Nanobody substitutions against a Nocardioides immunity protein

The target was a contact-dependent growth inhibition system immunity protein from Nocardioides, or possibly one domain of it.

Target sequence: MSAFELLGGAYFYQTWSYDYPTPEAVVTHFLDDEPESVVELLTEVDRFIASDLSESQLDDVLDKAGFCYSPRLDGRTNRGWLEVVAAMSARHVLRLPPEHD

Starting nanobody, numbered sequentially along the chain: QVKLQQSGGGLVQPGGSLRLSCAASESVFGLRLMGWYRQAPGNQRELVATIIGEVITFYADSVKGRFTISRDNAKNTVYLQMNNLEPGDTAVYYCNLIVITEGGRVKDYWGQGTQVTVSS

Co-folded model of the target and the binder:
């Protein structure tokens, strides 16, 4: 199970929105809870961001990994949300403080 | 072995600008996180700015809006444009390259350091 599949399948479960106020809160919990997976997650997400995949193909990527979250139904692009995930993951790798705001 | 060659820096008045450069001696394969740390006397080294790939950037709060990191992949070079410099920016600035290879190994490279002094 890859780090991306672990994030999707185990953290973005069907009822995640009852337990977390935002998808970013889920990602924060994953990064704190699975520190050994952060480098792999960043690497996978960077590949998806850099790819020529369409937004529709990225829907399939998220679905295949088990995400019960669709950035496109949340008014975002898949690529834009993955960039947020990459930024959060990189901050963990580089030990940056969380962004204020 | 990859070597990071830094250039730029020096003495500047408050409100002035400087541009730092950091060139890698060769291309490295993998996900590259290139950035700048700084260390003032008596302090720990702190992250200033980093770039992942071509578009994902991070800045320390103290430099946000004043510093801009950019990359030229053809030259294996990262740049730090520093505007509106303040005396608190005085430090030795170190270029850093982190490479995450296909097997998940992390390699860490540092430049030699470049003094930046902001003084009236």
């Amino acid at each position: 199970m890859s780090a991306f599949e672990l994030l999707g399948g185990a953290y973005f479960y069907q009822t995640w929105s009852y337990d977390y106020p935002t998808p970013e809160a889920v990602v924060t919990h994953f990064l704190d809870d699975e520190p050994e997976s952060v480098v792999e997650l960043l690497t996978e997400v960077d590949r998806f961001i850099a790819s020529d995949l369409s937004e529709s193909q990225l829907d399939d990527v998220l679905d295949k990994a088990g995400f019960c979250y669709s950035p496109r139904l949340d008014g975002r692009t898949n690529r834009g949300w993955l960039e947020v995930v990459a930024a959060m993951s990189a901050r963990h790798v580089l030990r940056l403080p969380p962004e204020h705001d | 072995q990859v070597k990071l060659q830094q250039s730029g820096g020096g003495l500047v008045q408050p409100g002035g600008s400087l541009r730092l450069s950091c060139a890698a001696s060769e291309s490295v394969f993998g996900l590259r996180l290139m950035g700048w740390y700084r260390q003032a006397p008596g302090n720990q080294r702190e992250l200033v700015a980093t770039i992942i790939g071509e578009v994902i950037t991070f800045y320390a709060d103290s430099v946000k809006g004043r510093f801009t990191i950019s990359r030229d992949n053809a030259k294996n070079t990262v740049y730090l444009q520093m505007n509106n410099l303040e005396p608190g920016d005085t430090a030795v600035y170190y270029c850093n390259l982190i490479v995450i290879t296909e097997g998940g190994r992390v390699k860490d490279y540092w430049g030699q350091g470049t003094q930046v002094t902001v003084s009236s």

Every structure and every effect on binding described here was predicted by computation, not measured.

The first mutant carried arginine in place of Val55, in the nanobody's CDR2, and was predicted to bind about as tightly as the starting design. Valine had made no lasting contact, whereas the longer, positively charged arginine formed a salt bridge with the target's Glu83. Exposed salt bridges often gain little over contact with water, which may explain the lack of effect. The starting design remained the running best.

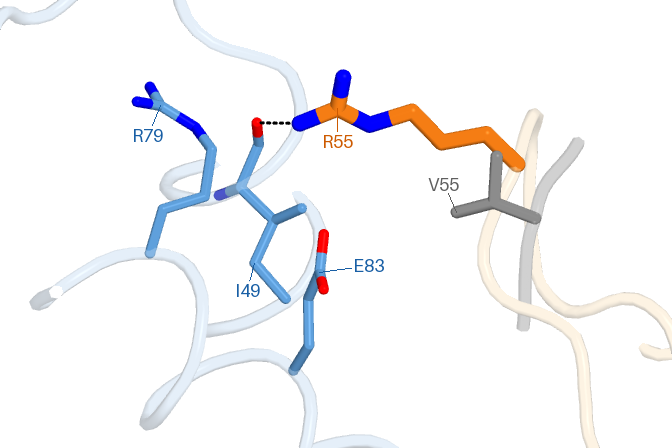
Arginine (new, orange) in place of Val55 (old, gray), with the target's Ile49, Arg79 and Glu83 in blue. Here and below, any dashes link polar atoms that lie close in one sampled model; only those that persist from model to model count as bonds in the text.

Serine in place of Asp108, in CDR3, left the predicted stability of the complex essentially unchanged. The aspartate had not engaged the target consistently, and the serine rested against the target's Pro98. So small a side chain probably buried too little surface to matter, and it was not kept.

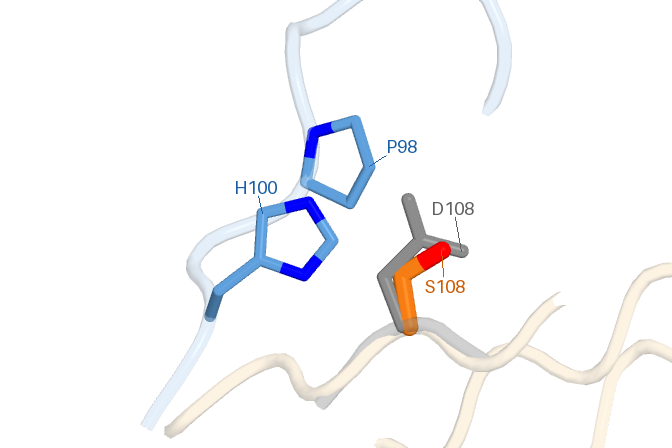
Serine in place of Asp108 near the target's Pro98 and His100, with the old binder laid onto the new pose.

A mutant with valine in place of Leu31 in CDR1, isoleucine in place of Thr50 and glutamate in place of Ile56 in CDR2 was predicted to bind more weakly. On the target, Leu31 had lain against Leu42 and Asp46, Thr50 against Leu94, and Ile56 against Ala87. The mutant could not be placed reliably. Shortening residue 31 or bringing a charge to a nonpolar contact could each have been costly, but the effects were not separable.

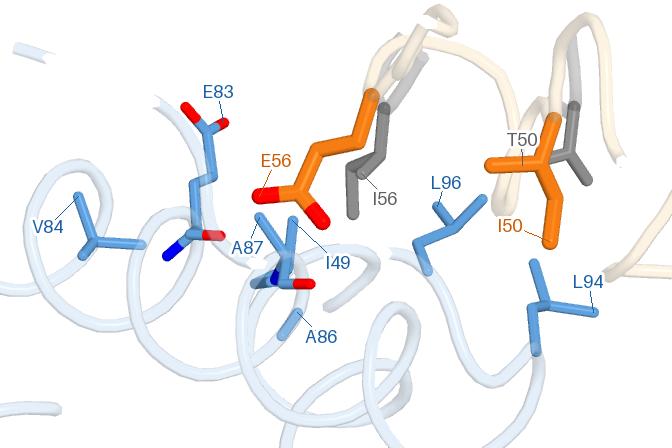
Glutamate in place of Ile56 and isoleucine in place of Thr50, laid onto the earlier pose near the target's Glu83, Ala87 and Leu94.

With arginine in place of Leu31, predicted binding stayed about the same. The leucine's packing against the target's Leu42 and Asp46 gave way to glancing contacts with Val39, Glu40 and Thr43. The backbone of the nanobody's Gly30 gained a hydrogen bond to the target's Thr43, while Leu33 lost the target's Leu94 and Ile52 lost its Ala90. Gains and losses may have roughly cancelled, and leucine was retained.

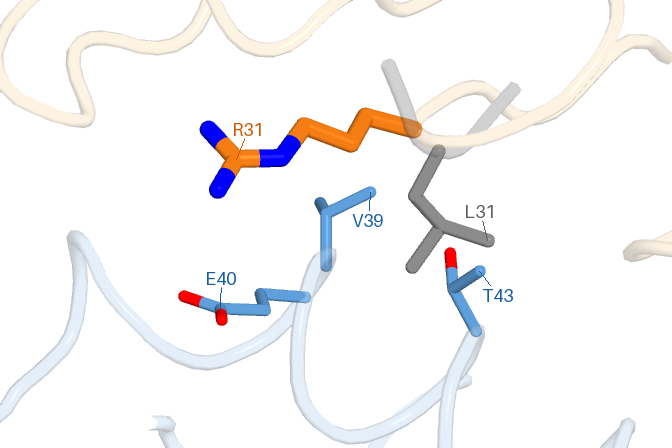
Arginine in place of Leu31 beside the target's Val39, Glu40 and Thr43, with the old binder laid onto the new pose.

Arginine in place of Val55, valine in place of Ile56 and, in CDR3, leucine in place of Ile98 were together predicted to stabilize the complex. Residue 56 moved from the target's Ala87 to its Ile49 and Glu83. Where Ile98 had only grazed the target's Leu94, leucine settled against both Val93 and Leu94. Arg55 lay near the target's Arg79, a potentially repulsive pairing. Since arginine alone had made no difference, improved nonpolar packing was a plausible explanation, though no single substitution could be credited. All three were carried forward in the new running best.

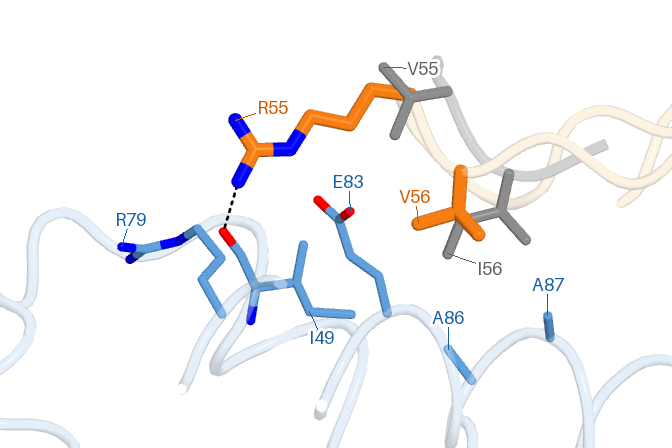
Valine in place of Ile56 and arginine in place of Val55, with the target's Ile49, Arg79, Glu83, Ala86 and Ala87.

Glutamine in place of Ile52, leucine in place of Arg55 and aspartate in place of CDR3's Arg105 gave a mutant predicted to bind much more weakly. Ile52 had covered the target's Ala90, Arg55 had been near its Arg79, and Arg105 had paired with its Glu99 and leaned on its Asp101. No dependable binding arrangement emerged. A polar amide on a nonpolar patch and a charge reversal facing acidic residues were both possible causes.

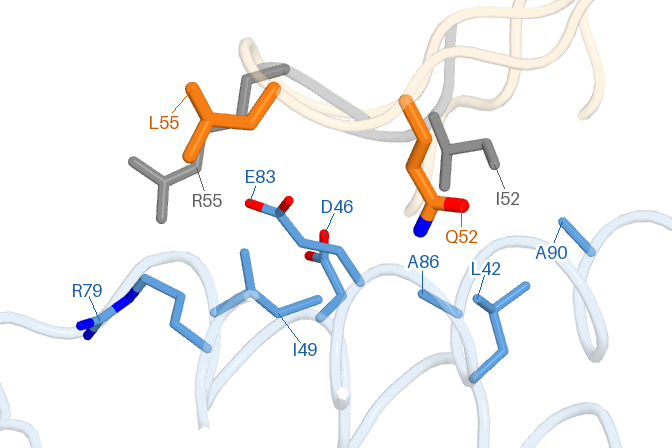
Glutamine in place of Ile52 and leucine in place of Arg55, laid onto the earlier pose near the target's Leu42, Arg79, Glu83 and Ala90.

Glutamine in place of Leu31 was predicted to destabilize the complex severely. Leucine had fitted against the target's Leu42 and Asp46, and with glutamine the nanobody's position became uncertain. Losing that hydrophobic contact may have mattered, but arginine had been tolerated here in the starting design, so polarity alone could not account for the result.

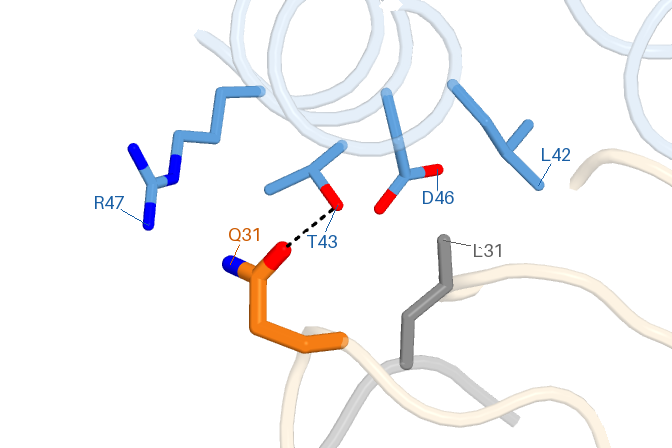
Glutamine in place of Leu31, with the target's Leu42, Thr43, Asp46 and Arg47.

The mutant combining asparagine in place of Ile52, lysine in place of Arg55 and tryptophan in place of Asp108 was predicted to bind far more weakly than the running best. The original residues had been next to the target's Ala90, Arg79 and Pro98, respectively, and the prediction gave no trustworthy view of their replacements. An amide at position 52 was again a suspect, although the other substitutions could also have been responsible.

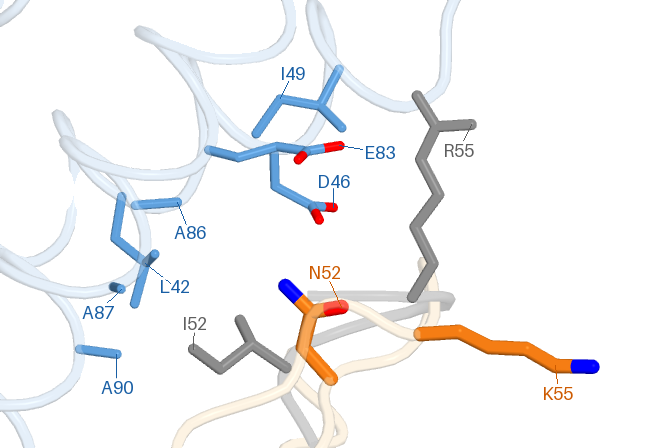
Asparagine in place of Ile52 and lysine in place of Arg55, laid onto the earlier pose near the target's Leu42, Asp46, Glu83 and Ala90.

Methionine in place of Ile52, aspartate in place of CDR2's Phe58 and leucine in place of Arg105 made little difference to predicted binding, although the nanobody shifted on the target. Methionine reached the target's Leu42 and Asp46 instead of Ala90. Phe58 had lain against the target's Arg91, whereas aspartate formed a salt bridge with it and touched Ala87. Leu105 gave up the arginine's contacts with the target's Glu99 and Asp101.

Elsewhere, the nanobody's Leu33, Tyr37 and Thr50 gained contacts around the target's Val93 and Leu94, while Val56 lost the target's Ile49. The salt bridge from residue 105 thus appeared dispensable, at least in this pose. The running best was unchanged.

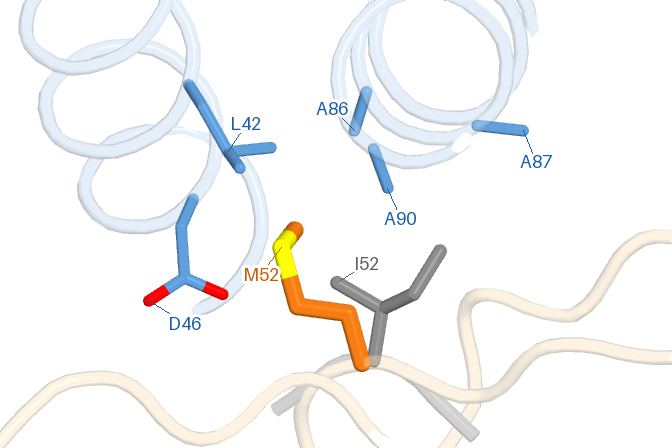
Methionine in place of Ile52, with the target's Leu42, Asp46, Ala86, Ala87 and Ala90.

Isoleucine in place of Phe58 was predicted to stabilize the complex greatly. It kept the phenylalanine's contact with the target's Arg91 and added one with Ala87, which the nanobody's Val56 now reached as well. Alanine leaves a shallow spot on a helix, and a compact, branched side chain probably fitted it better than a flat ring, letting CDR2 sit more snugly. This mutant became the running best.

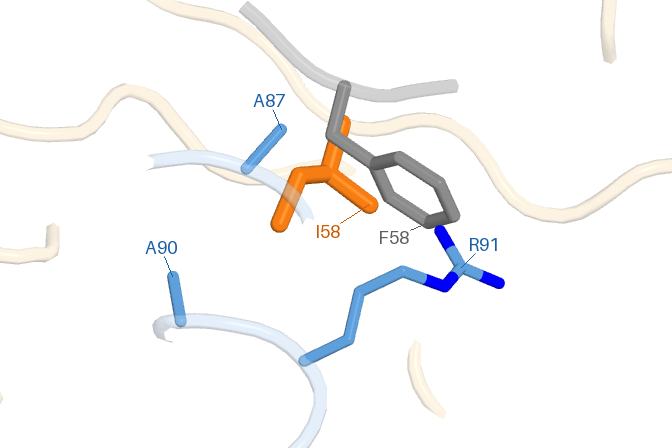
Isoleucine in place of Phe58, with the target's Ala87, Ala90 and Arg91.

With proline in place of Val56, the nanobody was predicted to bind much more weakly. Valine had nestled against the target's Glu83 and Ala87, but proline held no consistent contact. Proline restricts the backbone and lacks an amide hydrogen, so it may have distorted CDR2 as well as removing the valine's packing.

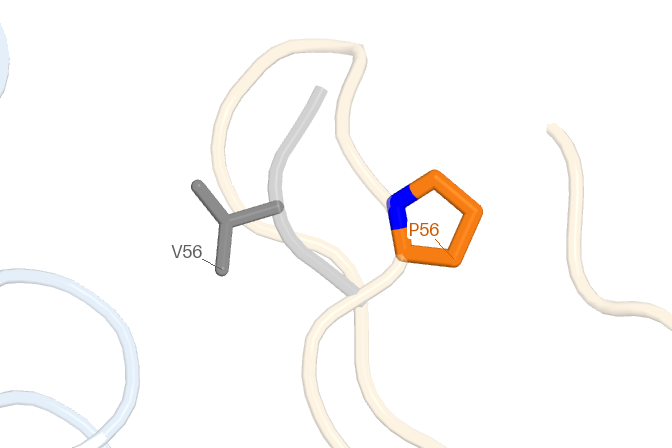
Proline in place of Val56, with the old binder laid onto the new pose and no target residue close enough to draw.

Valine in place of CDR1's Leu33, tryptophan in place of Ile58 and phenylalanine in place of CDR2's Tyr59 were jointly predicted to cause a large destabilization. Residue 33 kept the target's Leu94 but lost Leu42, residue 58 kept Arg91 but lost Ala87, and residue 59 lost a light touch on Arg91. The nanobody's Val56 also came off the target's Ala87. Its Tyr37 gained a hydrogen bond to the backbone of the target's Leu94, and its Leu98 gained packing on that residue, evidently without compensating. The pattern suggested too little reach at 33, too much bulk at 58, or both.

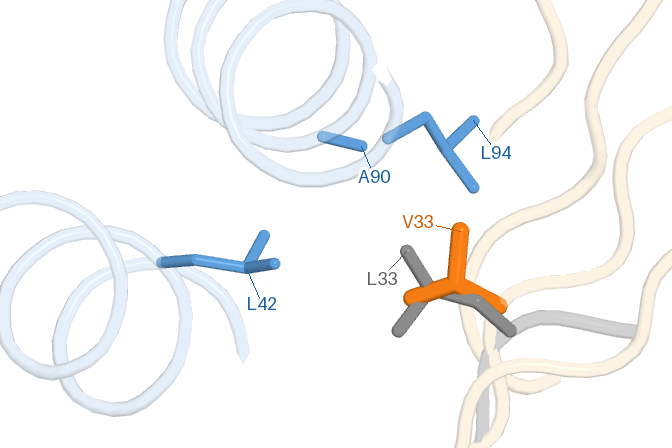
Valine in place of Leu33, with the target's Leu42, Ala90 and Leu94.

Much weaker binding was predicted for threonine in place of Ile58. Isoleucine had bridged the target's Ala87 and Arg91, and the mutant had no well-defined position on the target. Threonine is branched like isoleucine but smaller and more polar. It probably offered neither enough nonpolar surface nor the charge pairing that aspartate had found here.

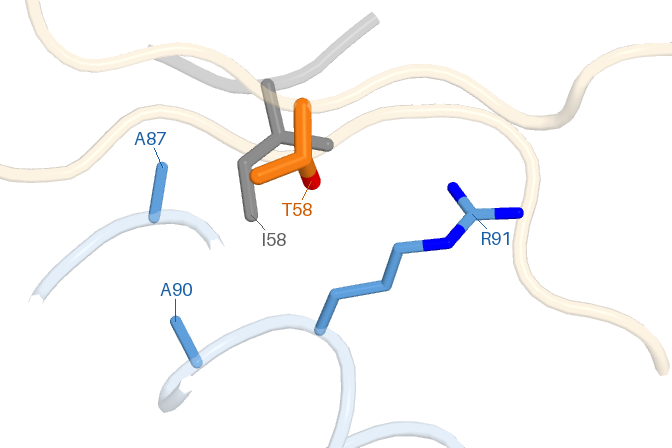
Threonine in place of Ile58, with the target's Ala87, Ala90 and Arg91.

Lysine in place of Arg55, threonine in place of Val56 and isoleucine in place of CDR3's Gly104 were predicted to destabilize the complex markedly. In the running best, Arg55 formed a salt bridge with the target's Glu83 while lying near Arg79, whereas lysine merely brushed Glu83. Residue 56 exchanged the target's Glu83 for Ala86 and kept Ala87. Residue 104 only skimmed the target's Val39 either way, and the nanobody's Leu98 lost the target's Val93. The missing salt bridge and a hydroxyl facing alanines may both have contributed.

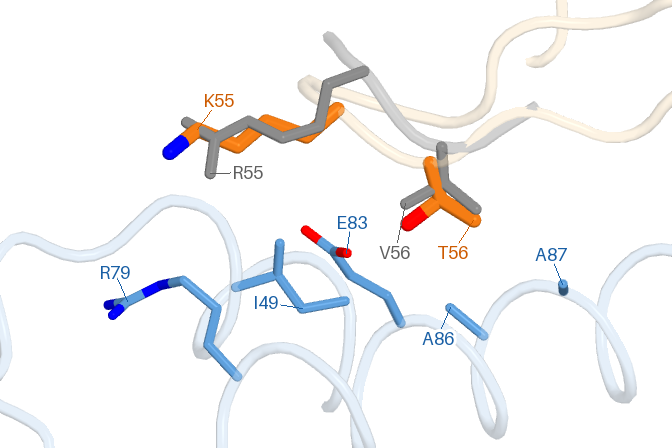
Threonine in place of Val56 and lysine in place of Arg55, with the target's Ile49, Arg79, Glu83, Ala86 and Ala87.

Alanine in place of Leu33 yielded a mutant predicted to bind far more weakly. Leucine had spanned the target's Leu42 and Leu94, and alanine held neither. The nanobody's Leu31, Val56 and Leu98 also lost the target's Asp46, Glu83 and Val93, respectively. New contacts from Ile52 to the target's Leu42 and from the Glu54 backbone to its Asp46 did not make up the difference. Such widespread changes suggested that Leu33 anchored the surrounding interface.

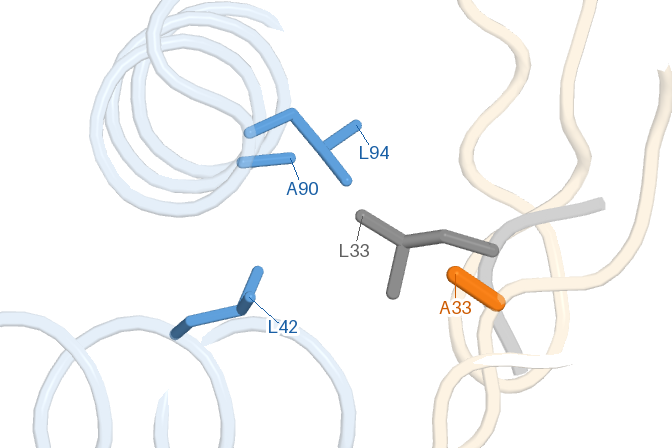
Alanine in place of Leu33, with the target's Leu42, Ala90 and Leu94.

For threonine in place of Leu33, the prediction was a strongly destabilized complex. Threonine lost the target's Leu42 and only grazed Leu94, and the nanobody's Leu98 again parted from the target's Val93. As with valine and alanine, the side chain seemed too short to span the target's leucines.

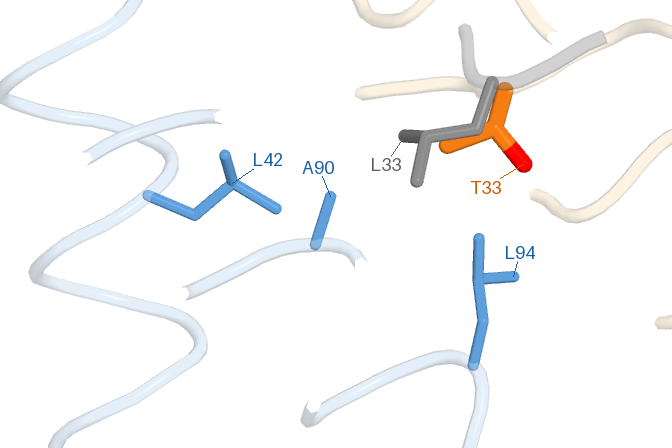
Threonine in place of Leu33, with the target's Leu42, Ala90 and Leu94.

A mutant with alanine in place of Leu33, histidine in place of CDR2's Gly53 and glutamate in place of CDR3's Lys107 was predicted to bind much more weakly, and its placement was unresolved. Leu33 had contacted the target's Leu42 and Leu94, Gly53 had just brushed its Asp46, and Lys107 had no regular partner. Alanine at 33 had been very costly by itself, so little could be learned about the other substitutions.

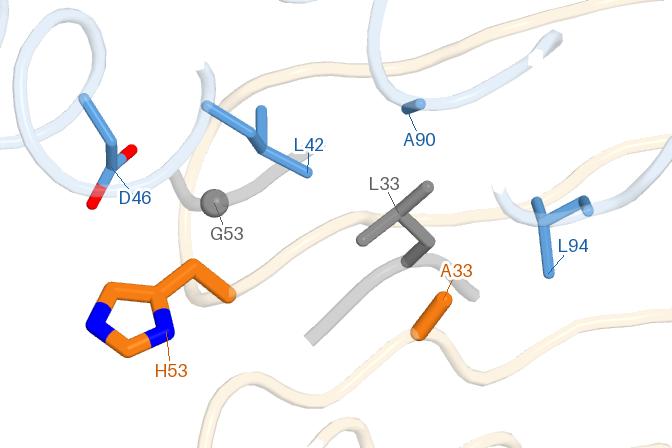
Alanine in place of Leu33 and histidine in place of Gly53, with the target's Leu42, Asp46, Ala90 and Leu94.

Threonine in place of Arg32 in CDR1, with leucine in place of Thr101 and isoleucine in place of Val106 in CDR3, was predicted to stabilize the complex. Residues 32 and 101 had no persistent target contact before or after. Residue 106 kept a light touch on the target's Val39 and added another on Val93. These small differences did not explain the gain, which may have come from loop shape. All three substitutions were kept.

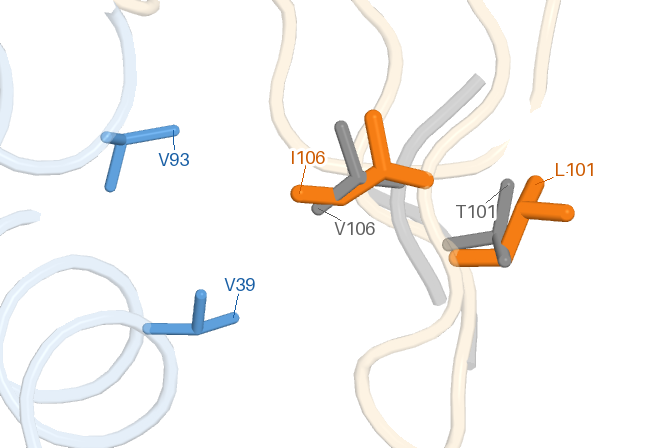
Isoleucine in place of Val106 and leucine in place of Thr101, with the target's Val39 and Val93.

That mutant was the best design overall and was predicted to bind far more tightly than the starting nanobody. It had acquired Thr32, Arg55, Val56, Ile58, Leu98, Leu101 and Ile106.

Final nanobody: QVKLQQSGGGLVQPGGSLRLSCAASESVFGLTLMGWYRQAPGNQRELVATIIGERVTIYADSVKGRFTISRDNAKNTVYLQMNNLEPGDTAVYYCNLLVILEGGRIKDYWGQGTQVTVSS

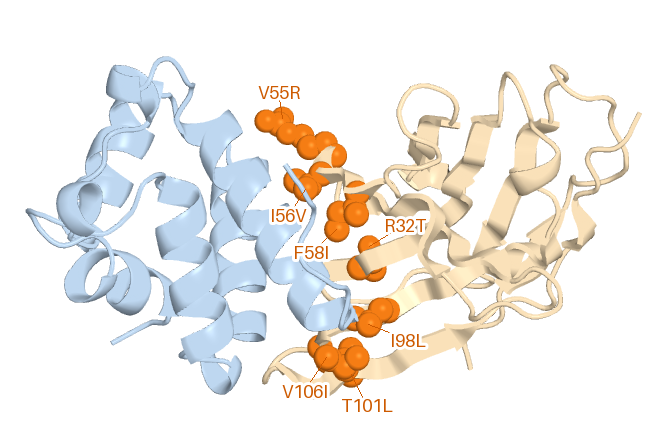
The final complex, with the target in pale blue, the binder in pale orange and side chains that differ from the start as orange spheres.

Overall, the predictions favored aliphatic side chains fitted to the target's helical surface. The strongest evidence was for leucine at nanobody position 33, which lay on the target's Ala90 and Leu94 in the final model, and isoleucine at 58, against its Ala87 and Arg91. Val56 covered the target's Ile49, Glu83, Ala86 and Ala87, and Leu31 met its Leu42 and Asp46. Ile52, Leu98 and Ile100 supplied further nonpolar contacts with the target's Ala90, Val93 and Val39, respectively, and the framework's Leu47 met its Leu96.

Charge appeared secondary. The nanobody's Arg55 paired with the target's Glu83 and its Lys64 with Glu99, but each pairing came with a like charge nearby, the target's Arg79 and the nanobody's Asp61, respectively. The predictions argued against shortening Leu33, and against glutamine at 31, proline at 56 and threonine at 58. Less certainly, because they were tried only in combination, they also disfavored amides at 52, lysine at 55, polar residues at 56 and tryptophan at 58.